# Binding a MobA-Like NTP Transferase Domain, Swap by Swap

The target is a MobA-like NTP transferase domain-containing protein from Streptosporangiales.

Target sequence: MLTRVVAVLVTPGMAGAAPPGVDPAEFLTAMAEDTYEMIAGLELVRPVILSAGVPGLAEIAWPGTPVLPIGSPTGAFAALAALSEARADEAGPDEARADEARADEAGADEAGAETADEAVVVSGDAPDLPPLLIGKLFRELGRANLAVCPAEGGGAVAVAARLPVPGWAAPDLDEPDVVAAMRRRAPGPRMVATGPGWHRLRKPEDVTRLDPGLEGWDNTRALLM

Starting binder sequence: MNVVEVKEKLKKMNKEEIKEFLKTFPEDVYEFLIRLFARHPDQYFGRFDDPEKFLEELKEVRK

The two are predicted to dock like this:
Amino acid sequence: MLTRVVAVLVTPGMAGAAPPGVDPAEFLTAMAEDTYEMIAGLELVRPVILSAGVPGLAEIAWPGTPVLPIGSPTGAFAALAALSEARADEAGPDEARADEARADEAGADEAGAETADEAVVVSGDAPDLPPLLIGKLFRELGRANLAVCPAEGGGAVAVAARLPVPGWAAPDLDEPDVVAAMRRRAPGPRMVATGPGWHRLRKPEDVTRLDPGLEGWDNTRALLM
Amino acid sequence: MNVVEVKEKLKKMNKEEIKEFLKTFPEDVYEFLIRLFARHPDQYFGRFDDPEKFLEELKEVRK
């Protein structure tokens, strides 16, 4: 069974997209919440939040969602790999007051399948990212080790990888030409695929990229009205 | 159940159905939902006459 994790990566610099008159911390939280809600609605995906120095993100997460602090945005996939290993170890047989833990774990059966085979890291400043684009990235992993949703203006909106991530990849959503950089490090051809691109909100004027007719960015929308 | 499923179900419920629905959740999920609604009462309950008053009613359904 193929197991998938999708994580929202949230960094303090993303608050810079807040338009005049909007509190930057509130705007960042709203964007992260919209992005999290999108990934939390994906079928057969374990949602995760990765916090690279942003407080308070547990408030937006449905109980039981891992909210993991990381020291640097480039450590995102390592944190997801560590999460998968820890879950496999915790599925150990014992005793352990399984009575209470089992009530919560209708997923005790899932413990054996919880090692993730694939992961996607999504930037938290893309509150209108369509879930379809995540599905396309997973599809690319059928023939590539990594797949990138490029960001307009440079970097990536999301990077998907088969786990474990090869050491040469060093995925970085903020690398200006992340696809070319990873391809230069790749030991062979066709190991890094590109899916359709999208936009990130990095500057106040980027909010004009949000289409009022689109659904899925309700929390960000509320701060712009 | 996830937050998207909750949002979709709430759209189809009247006030009494919502009160009964919230009683079905574990305490930690209920408390999360109350905080979620408090951040955006119009988003969740703007179709009702007084979303803030309804939220206060929802805070009492488990007391």

Every effect described here comes from structures predicted by computer and judged at the binding interface; nothing was measured in a laboratory.

## 1. Val3Trp

Relative to the parent sequence, would Val3Trp be expected to raise or lower binding to the target?

Lower it, most likely, so the parent stays. Binder Val3, on the first helix, packs against target Glu37 and Trp62. Trp3 keeps both contacts and adds a hydrogen bond to Glu37, while binder Val29 loses its contact with target Pro63. The larger side chain may disturb its surroundings, though the contacts alone don't settle it.

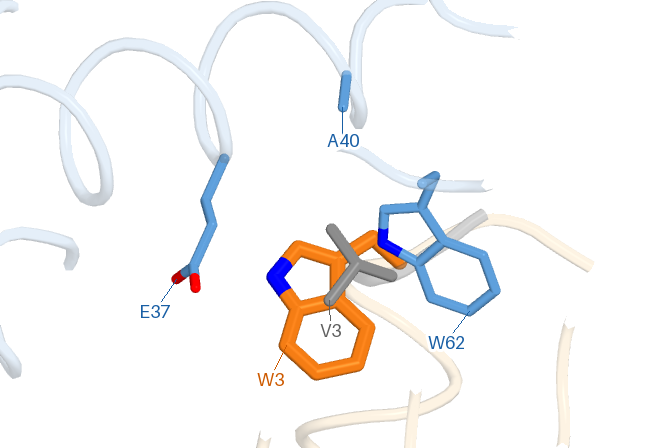
Close-up of Val3Trp, with the old side chain in gray, the new one in orange and target residues Glu37, Ala40 and Trp62 in blue. Here and below, any dashes link polar atoms that lie close in one sampled model; the discussion ignores those that don't recur across predictions.

## 2. Lys7Arg + Asp28Ser + Arg39Tyr

Is the Lys7Arg + Asp28Ser + Arg39Tyr mutant a weaker or stronger partner for the target?

Much weaker, by prediction, and it is set aside. In the parent, binder Lys7 forms salt bridges with target Glu37 and Asp218, Asp28 packs on Pro63, and Arg39 pairs with Glu33 while hydrogen-bonding to the backbone of Glu59. The mutant has no reliable predicted placement, so its new contacts can't be read. Tyr39 lacks the positive charge that suits Glu33, a possible factor, but three swaps share the result.

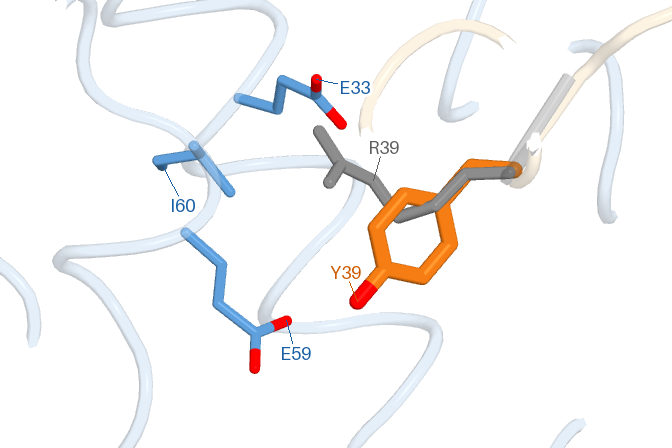
Close-up of Arg39Tyr, laid onto the earlier design's pose, with target residues Glu33, Glu59 and Ile60.

## 3. Gln43Arg

What's the predicted effect of Gln43Arg on binding to the target?

Negative. The parent keeps Gln43, a fourth-helix residue that hydrogen-bonds to target Asn219. Arg43 retains that bond and packs on Asn219 as well. Elsewhere, however, binder Lys7 loses its salt bridge with target Asp218, and binder His40 loses its hydrogen bond to Asn219. The local gain probably doesn't repay those losses.

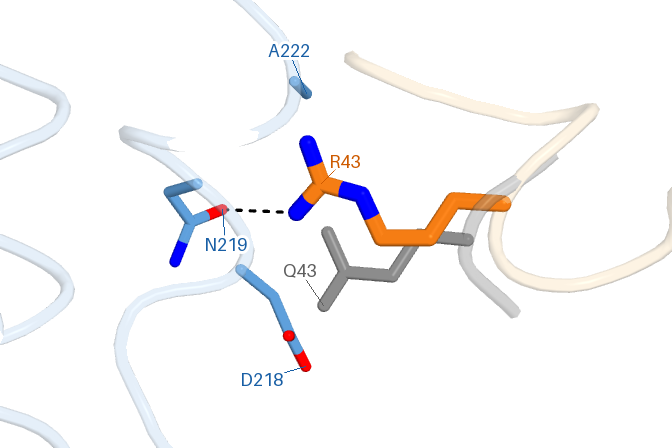
Close-up of Gln43Arg, with target residues Asp218, Asn219 and Ala222.

## 4. Asp28Lys + His40Arg

Relative to the parent sequence, would Asp28Lys + His40Arg be expected to raise or lower binding to the target?

Lower it, most likely, and by a wide margin; neither swap is kept. Asp28 packs on target Pro63 from the binder's third helix, and His40, in the loop that follows, hydrogen-bonds to target Asn219. With both replaced, the model finds no dependable arrangement of the two proteins. Lys28 reverses the charge at its position, but the pair can't show which swap does the damage.

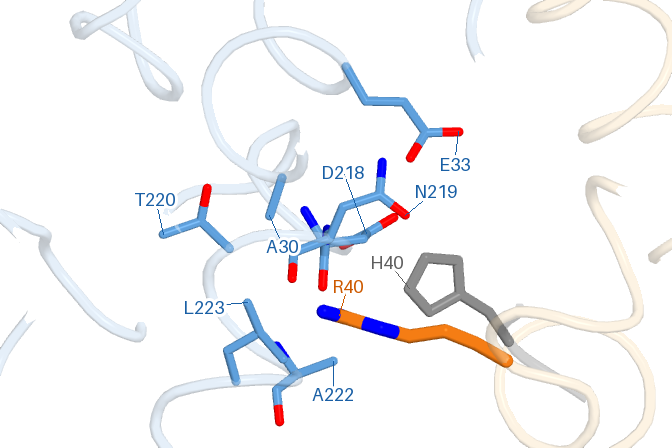
Close-up of His40Arg, laid onto the earlier design's pose, with target residues including Glu33, Asp218, Asn219 and Ala222.

## 5. Asp28Lys + Phe32Val

Is the Asp28Lys + Phe32Val mutant a weaker or stronger partner for the target?

Far weaker, it appears from the prediction, so the parent sequence is unchanged. Binder Phe32 sits mid-way along the third helix and packs on four target residues: Ile60, Ala61, Trp62 and Pro63. Valine is smaller and has no aromatic ring, so it probably fills less of that surface. The mutant's pose is too uncertain to check this, and Asp28Lys may contribute too.

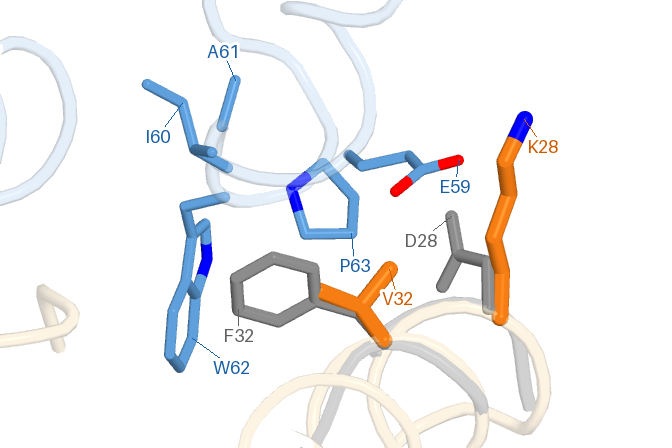
Close-up of Phe32Val and Asp28Lys, laid onto the earlier design's pose, with target residues Glu59 to Pro63.

## 6. Asp28Ser

What's the predicted effect of Asp28Ser on binding to the target?

Negative. Here the position is tested alone, and the parent keeps Asp28. The aspartate packs on target Pro63; the smaller Ser28 only grazes it. Binder Val29, next door, also loses its contact with Pro63, while binder Gln43 gains one with target Asp218. Reduced contact around Pro63 is the likely cost.

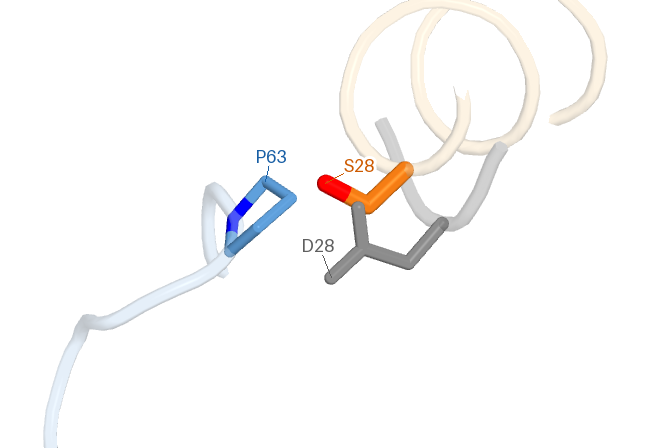
Close-up of Asp28Ser, with target residue Pro63.

## 7. Asn2Phe + Phe25Trp + Asp28Tyr

Relative to the parent sequence, would Asn2Phe + Phe25Trp + Asp28Tyr be expected to raise or lower binding to the target?

Lower it, most likely, and severely; the parent stands. Binder Asn2, in the loop before the first helix, hydrogen-bonds to the backbone of target Ala40. Phe25 makes only slight contact with Trp62, and Asp28 packs on Pro63. All three replacements are large and aromatic, and phenylalanine can't replace asparagine's side-chain hydrogen bond. The mutant's placement is unreliable, so blame can't be divided among them.

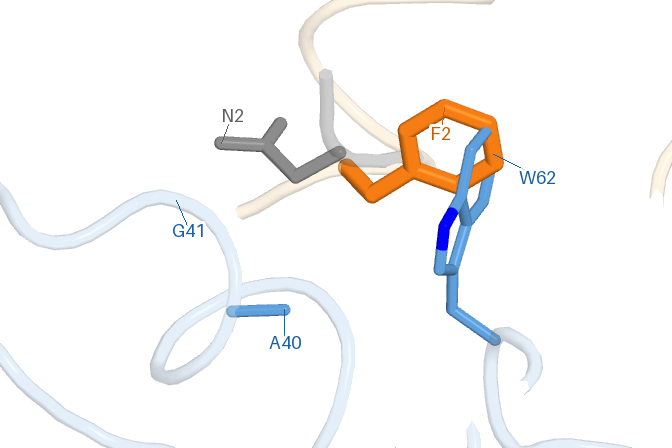
Close-up of Asn2Phe, laid onto the earlier design's pose, with target residues Ala40, Gly41 and Trp62.

## 8. Asn2Thr + Val6Tyr + Leu36Arg

Is the Asn2Thr + Val6Tyr + Leu36Arg mutant a weaker or stronger partner for the target?

Much weaker, the model suggests, so none of the three swaps is carried forward. Yet Arg36, on the third helix, gains salt bridges with target Glu33 and Glu37 and a hydrogen bond to the backbone of Ile60, where Leu36 barely reaches Glu33. Tyr6 still packs on Trp62, as Val6 does, and binder Val3 picks up Ala40. Against that, Thr2 loses Asn2's hold on the Ala40 backbone, and binder His40 loses its bond to Asn219. The contacts don't fully explain so large a drop.

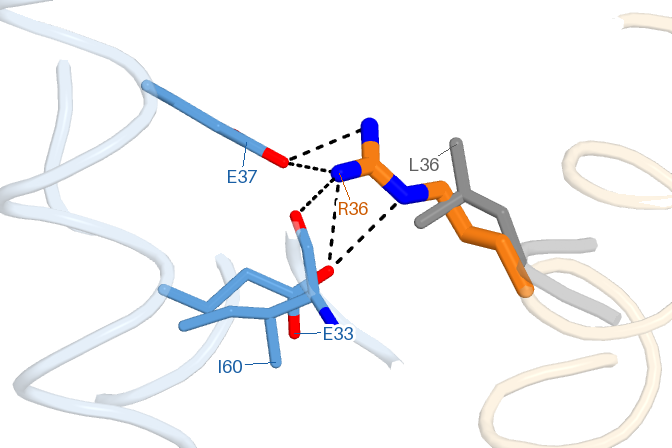
Close-up of Leu36Arg, with target residues Glu33, Glu37 and Ile60.

## 9. His40Arg + Asp42His

What's the predicted effect of His40Arg + Asp42His on binding to the target?

Positive. This mutant becomes the new parent. Arg40 keeps the hydrogen bond to target Asn219 and adds a salt bridge with Glu33, a sensible match of opposite charges. Residue 42 has no steady target contact before or after. Other contacts shift: binder Lys11 takes up a salt bridge with Asp218 as Lys7 gives one up, Val4 moves from Gly41 to Glu37, and Arg39 loses its bond to the Glu59 backbone. Arg40 is the visible candidate for the gain, but the swaps aren't separated.

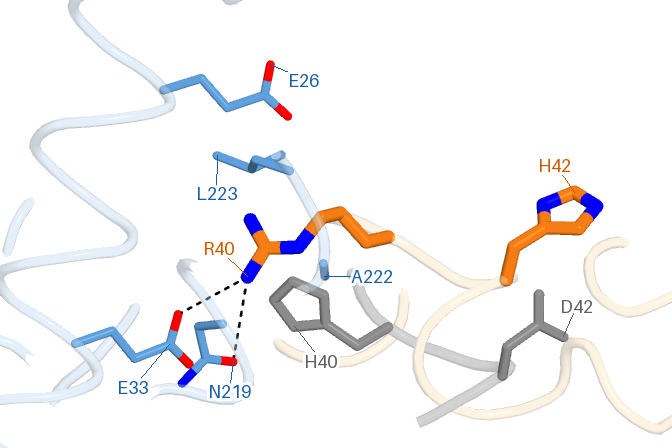
Close-up of His40Arg and Asp42His, with target residues Glu26, Glu33, Asn219, Ala222 and Leu223.

## 10. Gln43Leu

Relative to the parent sequence, would Gln43Leu be expected to raise or lower binding to the target?

Raise it, most likely, and Leu43 joins the parent. Gln43 hydrogen-bonds to target Asn219 and packs on Ala222; Leu43 gives up both and packs on Asp218 instead. Around it, binder Arg39 regains its hydrogen bond to the Glu59 backbone and Arg40 packs on Asn219, though Lys11 loses its salt bridge with Asp218. The gain may come from these neighboring contacts more than from leucine's own.

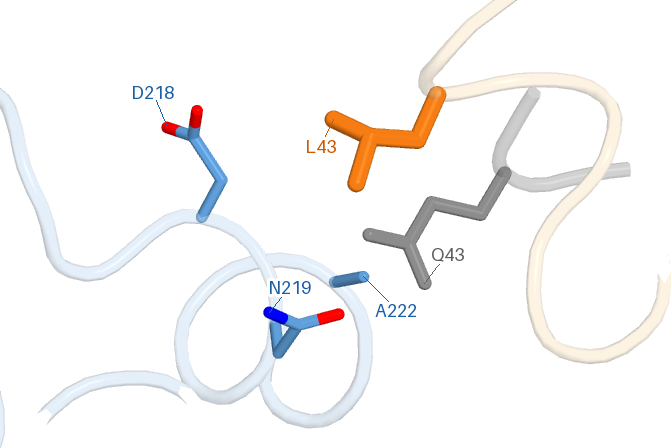
Close-up of Gln43Leu, with target residues Asp218, Asn219 and Ala222.

## 11. Lys7His + Phe32Met

Is the Lys7His + Phe32Met mutant a weaker or stronger partner for the target?

Far weaker, according to the prediction, and the parent is retained. Lys7 holds a salt bridge with target Glu37, and Phe32 covers Ile60, Ala61, Trp62 and Pro63. Methionine is nonpolar but has no ring, which may matter at this position. No trustworthy pose emerges for the mutant, and the loss of Lys7 could be just as important.

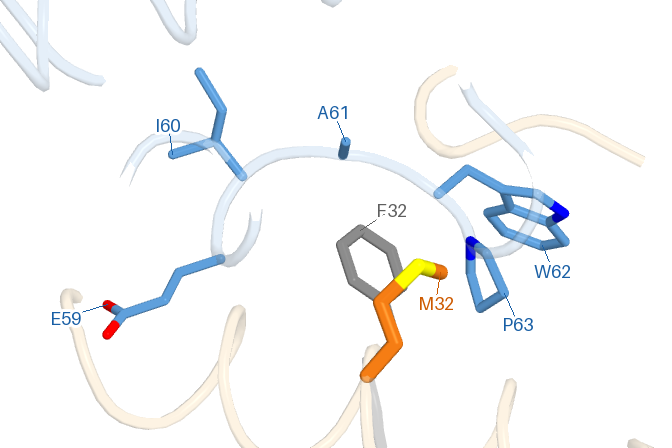
Close-up of Phe32Met, laid onto the earlier design's pose, with target residues Glu59 to Pro63.

## 12. Phe32Arg

What's the predicted effect of Phe32Arg on binding to the target?

Negative, and strongly so; Phe32 stays in the parent. Now the position is tested alone. Arg32 still packs on target Pro63 and hydrogen-bonds to the backbone of Ala58, but it loses Ile60, Ala61 and Trp62. Binder Leu33 gains Trp62, while Asp28 loses Pro63 and Arg39 loses the Glu59 backbone. A charged side chain is probably a poor substitute for an aromatic one on this largely nonpolar patch.

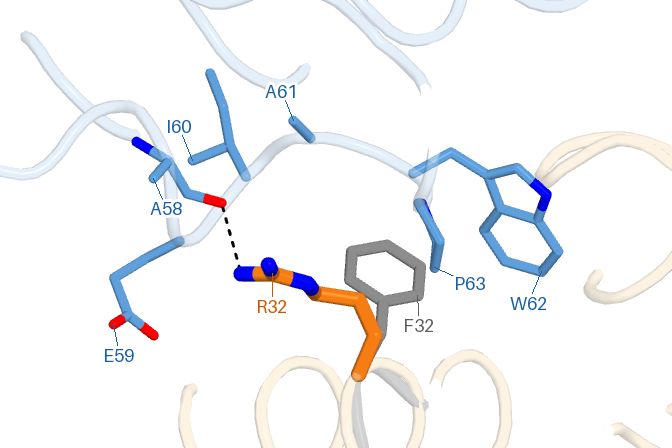
Close-up of Phe32Arg, with target residues Ala58 to Pro63.

## 13. Leu10Ile + Phe32Tyr + Leu36Lys

Relative to the parent sequence, would Leu10Ile + Phe32Tyr + Leu36Lys be expected to raise or lower binding to the target?

Raise it, most likely, and all three swaps enter the parent. Tyr32 keeps every contact Phe32 makes and adds a hydrogen bond to the backbone of target Ile60. Lys36 forms salt bridges with Glu33 and Glu37, which Leu36 scarcely meets. Residue 10 has no steady target contact either way, and binder Arg39 loses its bond to the Glu59 backbone. The retained ring and the added positive charge plausibly help, but their shares are unknown.

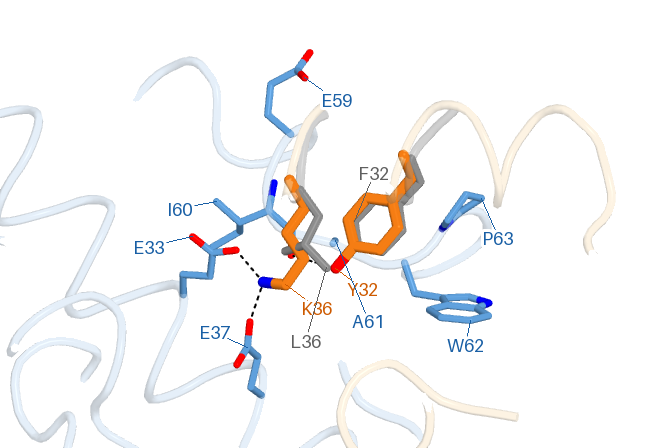
Close-up of Phe32Tyr and Leu36Lys, with target residues including Glu33, Glu37, Ile60, Trp62 and Pro63.

## 14. Asn2Ala + Arg39Ala + Arg40Ala

Is the Asn2Ala + Arg39Ala + Arg40Ala mutant a weaker or stronger partner for the target?

Much weaker, it is predicted, so the parent is untouched. Arg39 and Arg40 both form salt bridges with target Glu33, and Arg40 also hydrogen-bonds to and packs on Asn219. Asn2 now makes only light contact with Ala40, Gly41 and Trp62. Alanine can't form those salt bridges, a likely part of the problem. The mutant has no clear predicted pose, and the three swaps remain entangled.

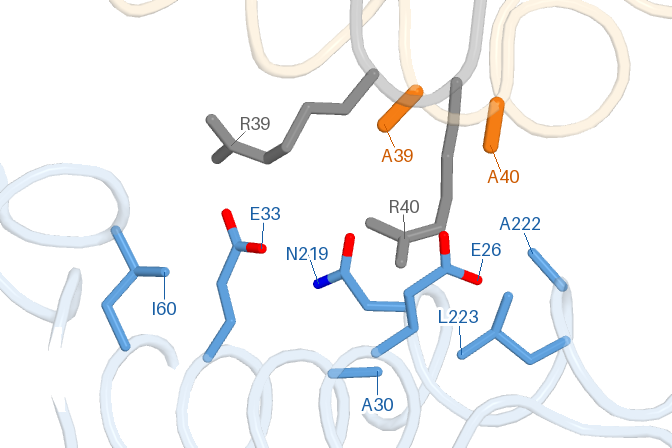
Close-up of Arg40Ala and Arg39Ala, with target residues including Glu33, Ile60, Asn219 and Ala222.

## 15. Arg40His

What's the predicted effect of Arg40His on binding to the target?

Neutral. The parent keeps Arg40. His40 loses the salt bridge with target Glu33 and the hydrogen bond to Asn219, but still packs on Asn219 and adds Ala222 and Leu223. The new packing may offset the lost polar contacts. In this background, then, arginine has no clear advantage over histidine.

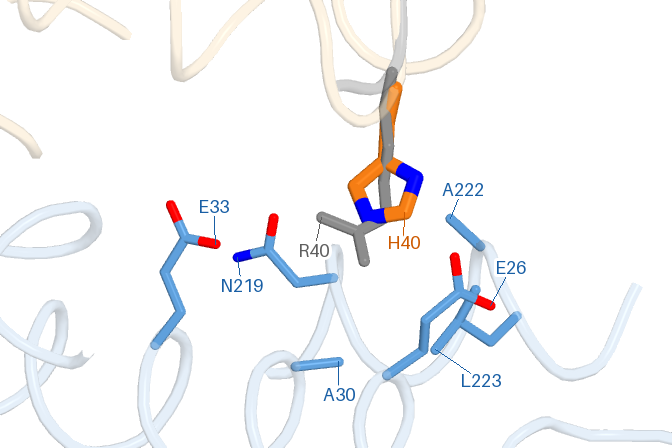
Close-up of Arg40His, with target residues Glu26, Ala30, Glu33, Asn219, Ala222 and Leu223.

## 16. Asp28Asn + Lys36Arg

Relative to the parent sequence, would Asp28Asn + Lys36Arg be expected to raise or lower binding to the target?

Lower it, most likely, so both original residues stay. Arg36 keeps Lys36's salt bridges with target Glu33 and Glu37, packs on Glu37 and hydrogen-bonds to the Ile60 backbone. Asn28, however, has little of Asp28's contact with Pro63, and binder Val3 loses Glu37. Weaker contact at Pro63 may be the cost, though the paired swaps leave this open.

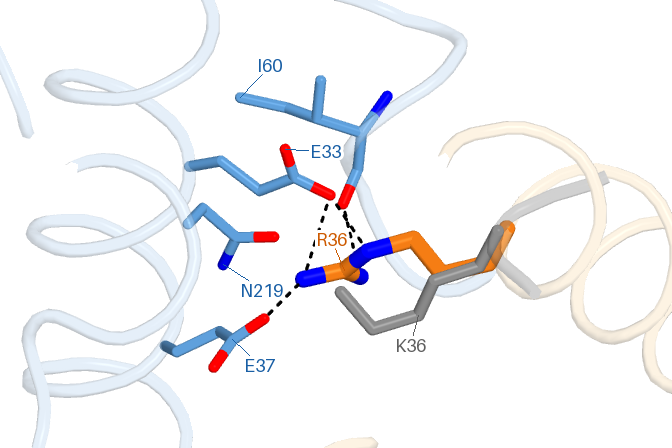
Close-up of Lys36Arg, with target residues Glu33, Glu37, Ile60 and Asn219.

## 17. Asn2Ser + Lys7Leu + Asp28Gln

Is the Asn2Ser + Lys7Leu + Asp28Gln mutant a weaker or stronger partner for the target?

Weaker, the prediction says, and the parent stays as it is. Lys7 forms salt bridges with target Glu37 and Asp218; uncharged Leu7 can't, and only skims Glu37. Binder Lys11 picks up Asp218 in partial compensation. Gln28 still packs on Pro63, and Ser2 touches Ala40 and Gly41 as lightly as Asn2 does, without Trp62. Losing the charge at position 7 is the likeliest cause, but not an isolated one.

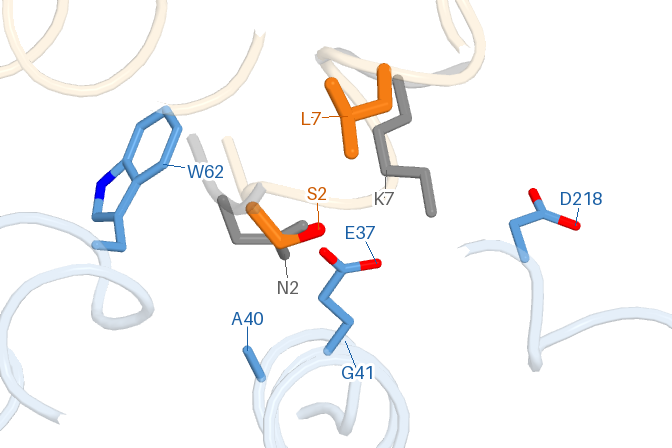
Close-up of Asn2Ser and Lys7Leu, with target residues Glu37, Ala40, Gly41, Trp62 and Asp218.

## What this target wants from a binder

The best design overall is the mutant from question 13. It carries Leu10Ile, Phe32Tyr, Leu36Lys, His40Arg, Asp42His and Gln43Leu, and is predicted to bind far better than the starting sequence.

Final binder sequence: MNVVEVKEKIKKMNKEEIKEFLKTFPEDVYEYLIRKFARRPHLYFGRFDDPEKFLEELKEVRK

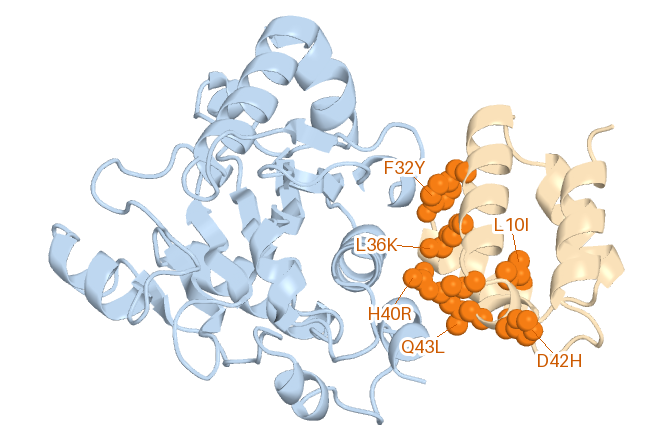
The whole final complex, with the target in pale blue, the binder in pale orange, and side chains that differ from the start shown as orange spheres.

The predictions favor an aromatic side chain at binder position 32, against target Ile60, Ala61, Trp62 and Pro63. Arginine fails there on its own; valine and methionine fail only in company. Tyrosine belongs to a successful group, so its edge over phenylalanine is unproven.

Around target Glu33, Glu37 and Asp218, they favor positive charge: Lys7, Lys36 and Arg39. Every mutant that changes Lys7 or Arg39 does worse, but always alongside other swaps. At position 36, lysine appears in a winning group and arginine in two losing ones, which doesn't prove arginine inferior. At position 40, arginine and histidine look interchangeable in the final background.

Near Pro63, keeping Asp28 is the safer choice. Serine is worse alone, and the other replacements tested all sit in losing groups. Val3 is better left small than changed to tryptophan. At position 43, leucine improves on glutamine, whereas arginine, tried in the starting background, does not. Asn2 is best left alone, though its role is never isolated.

Above all, avoid putting charge at position 32, trimming the contact at Pro63, or judging a swap by its new contacts alone: several mutants gain contacts and are still predicted to bind less well.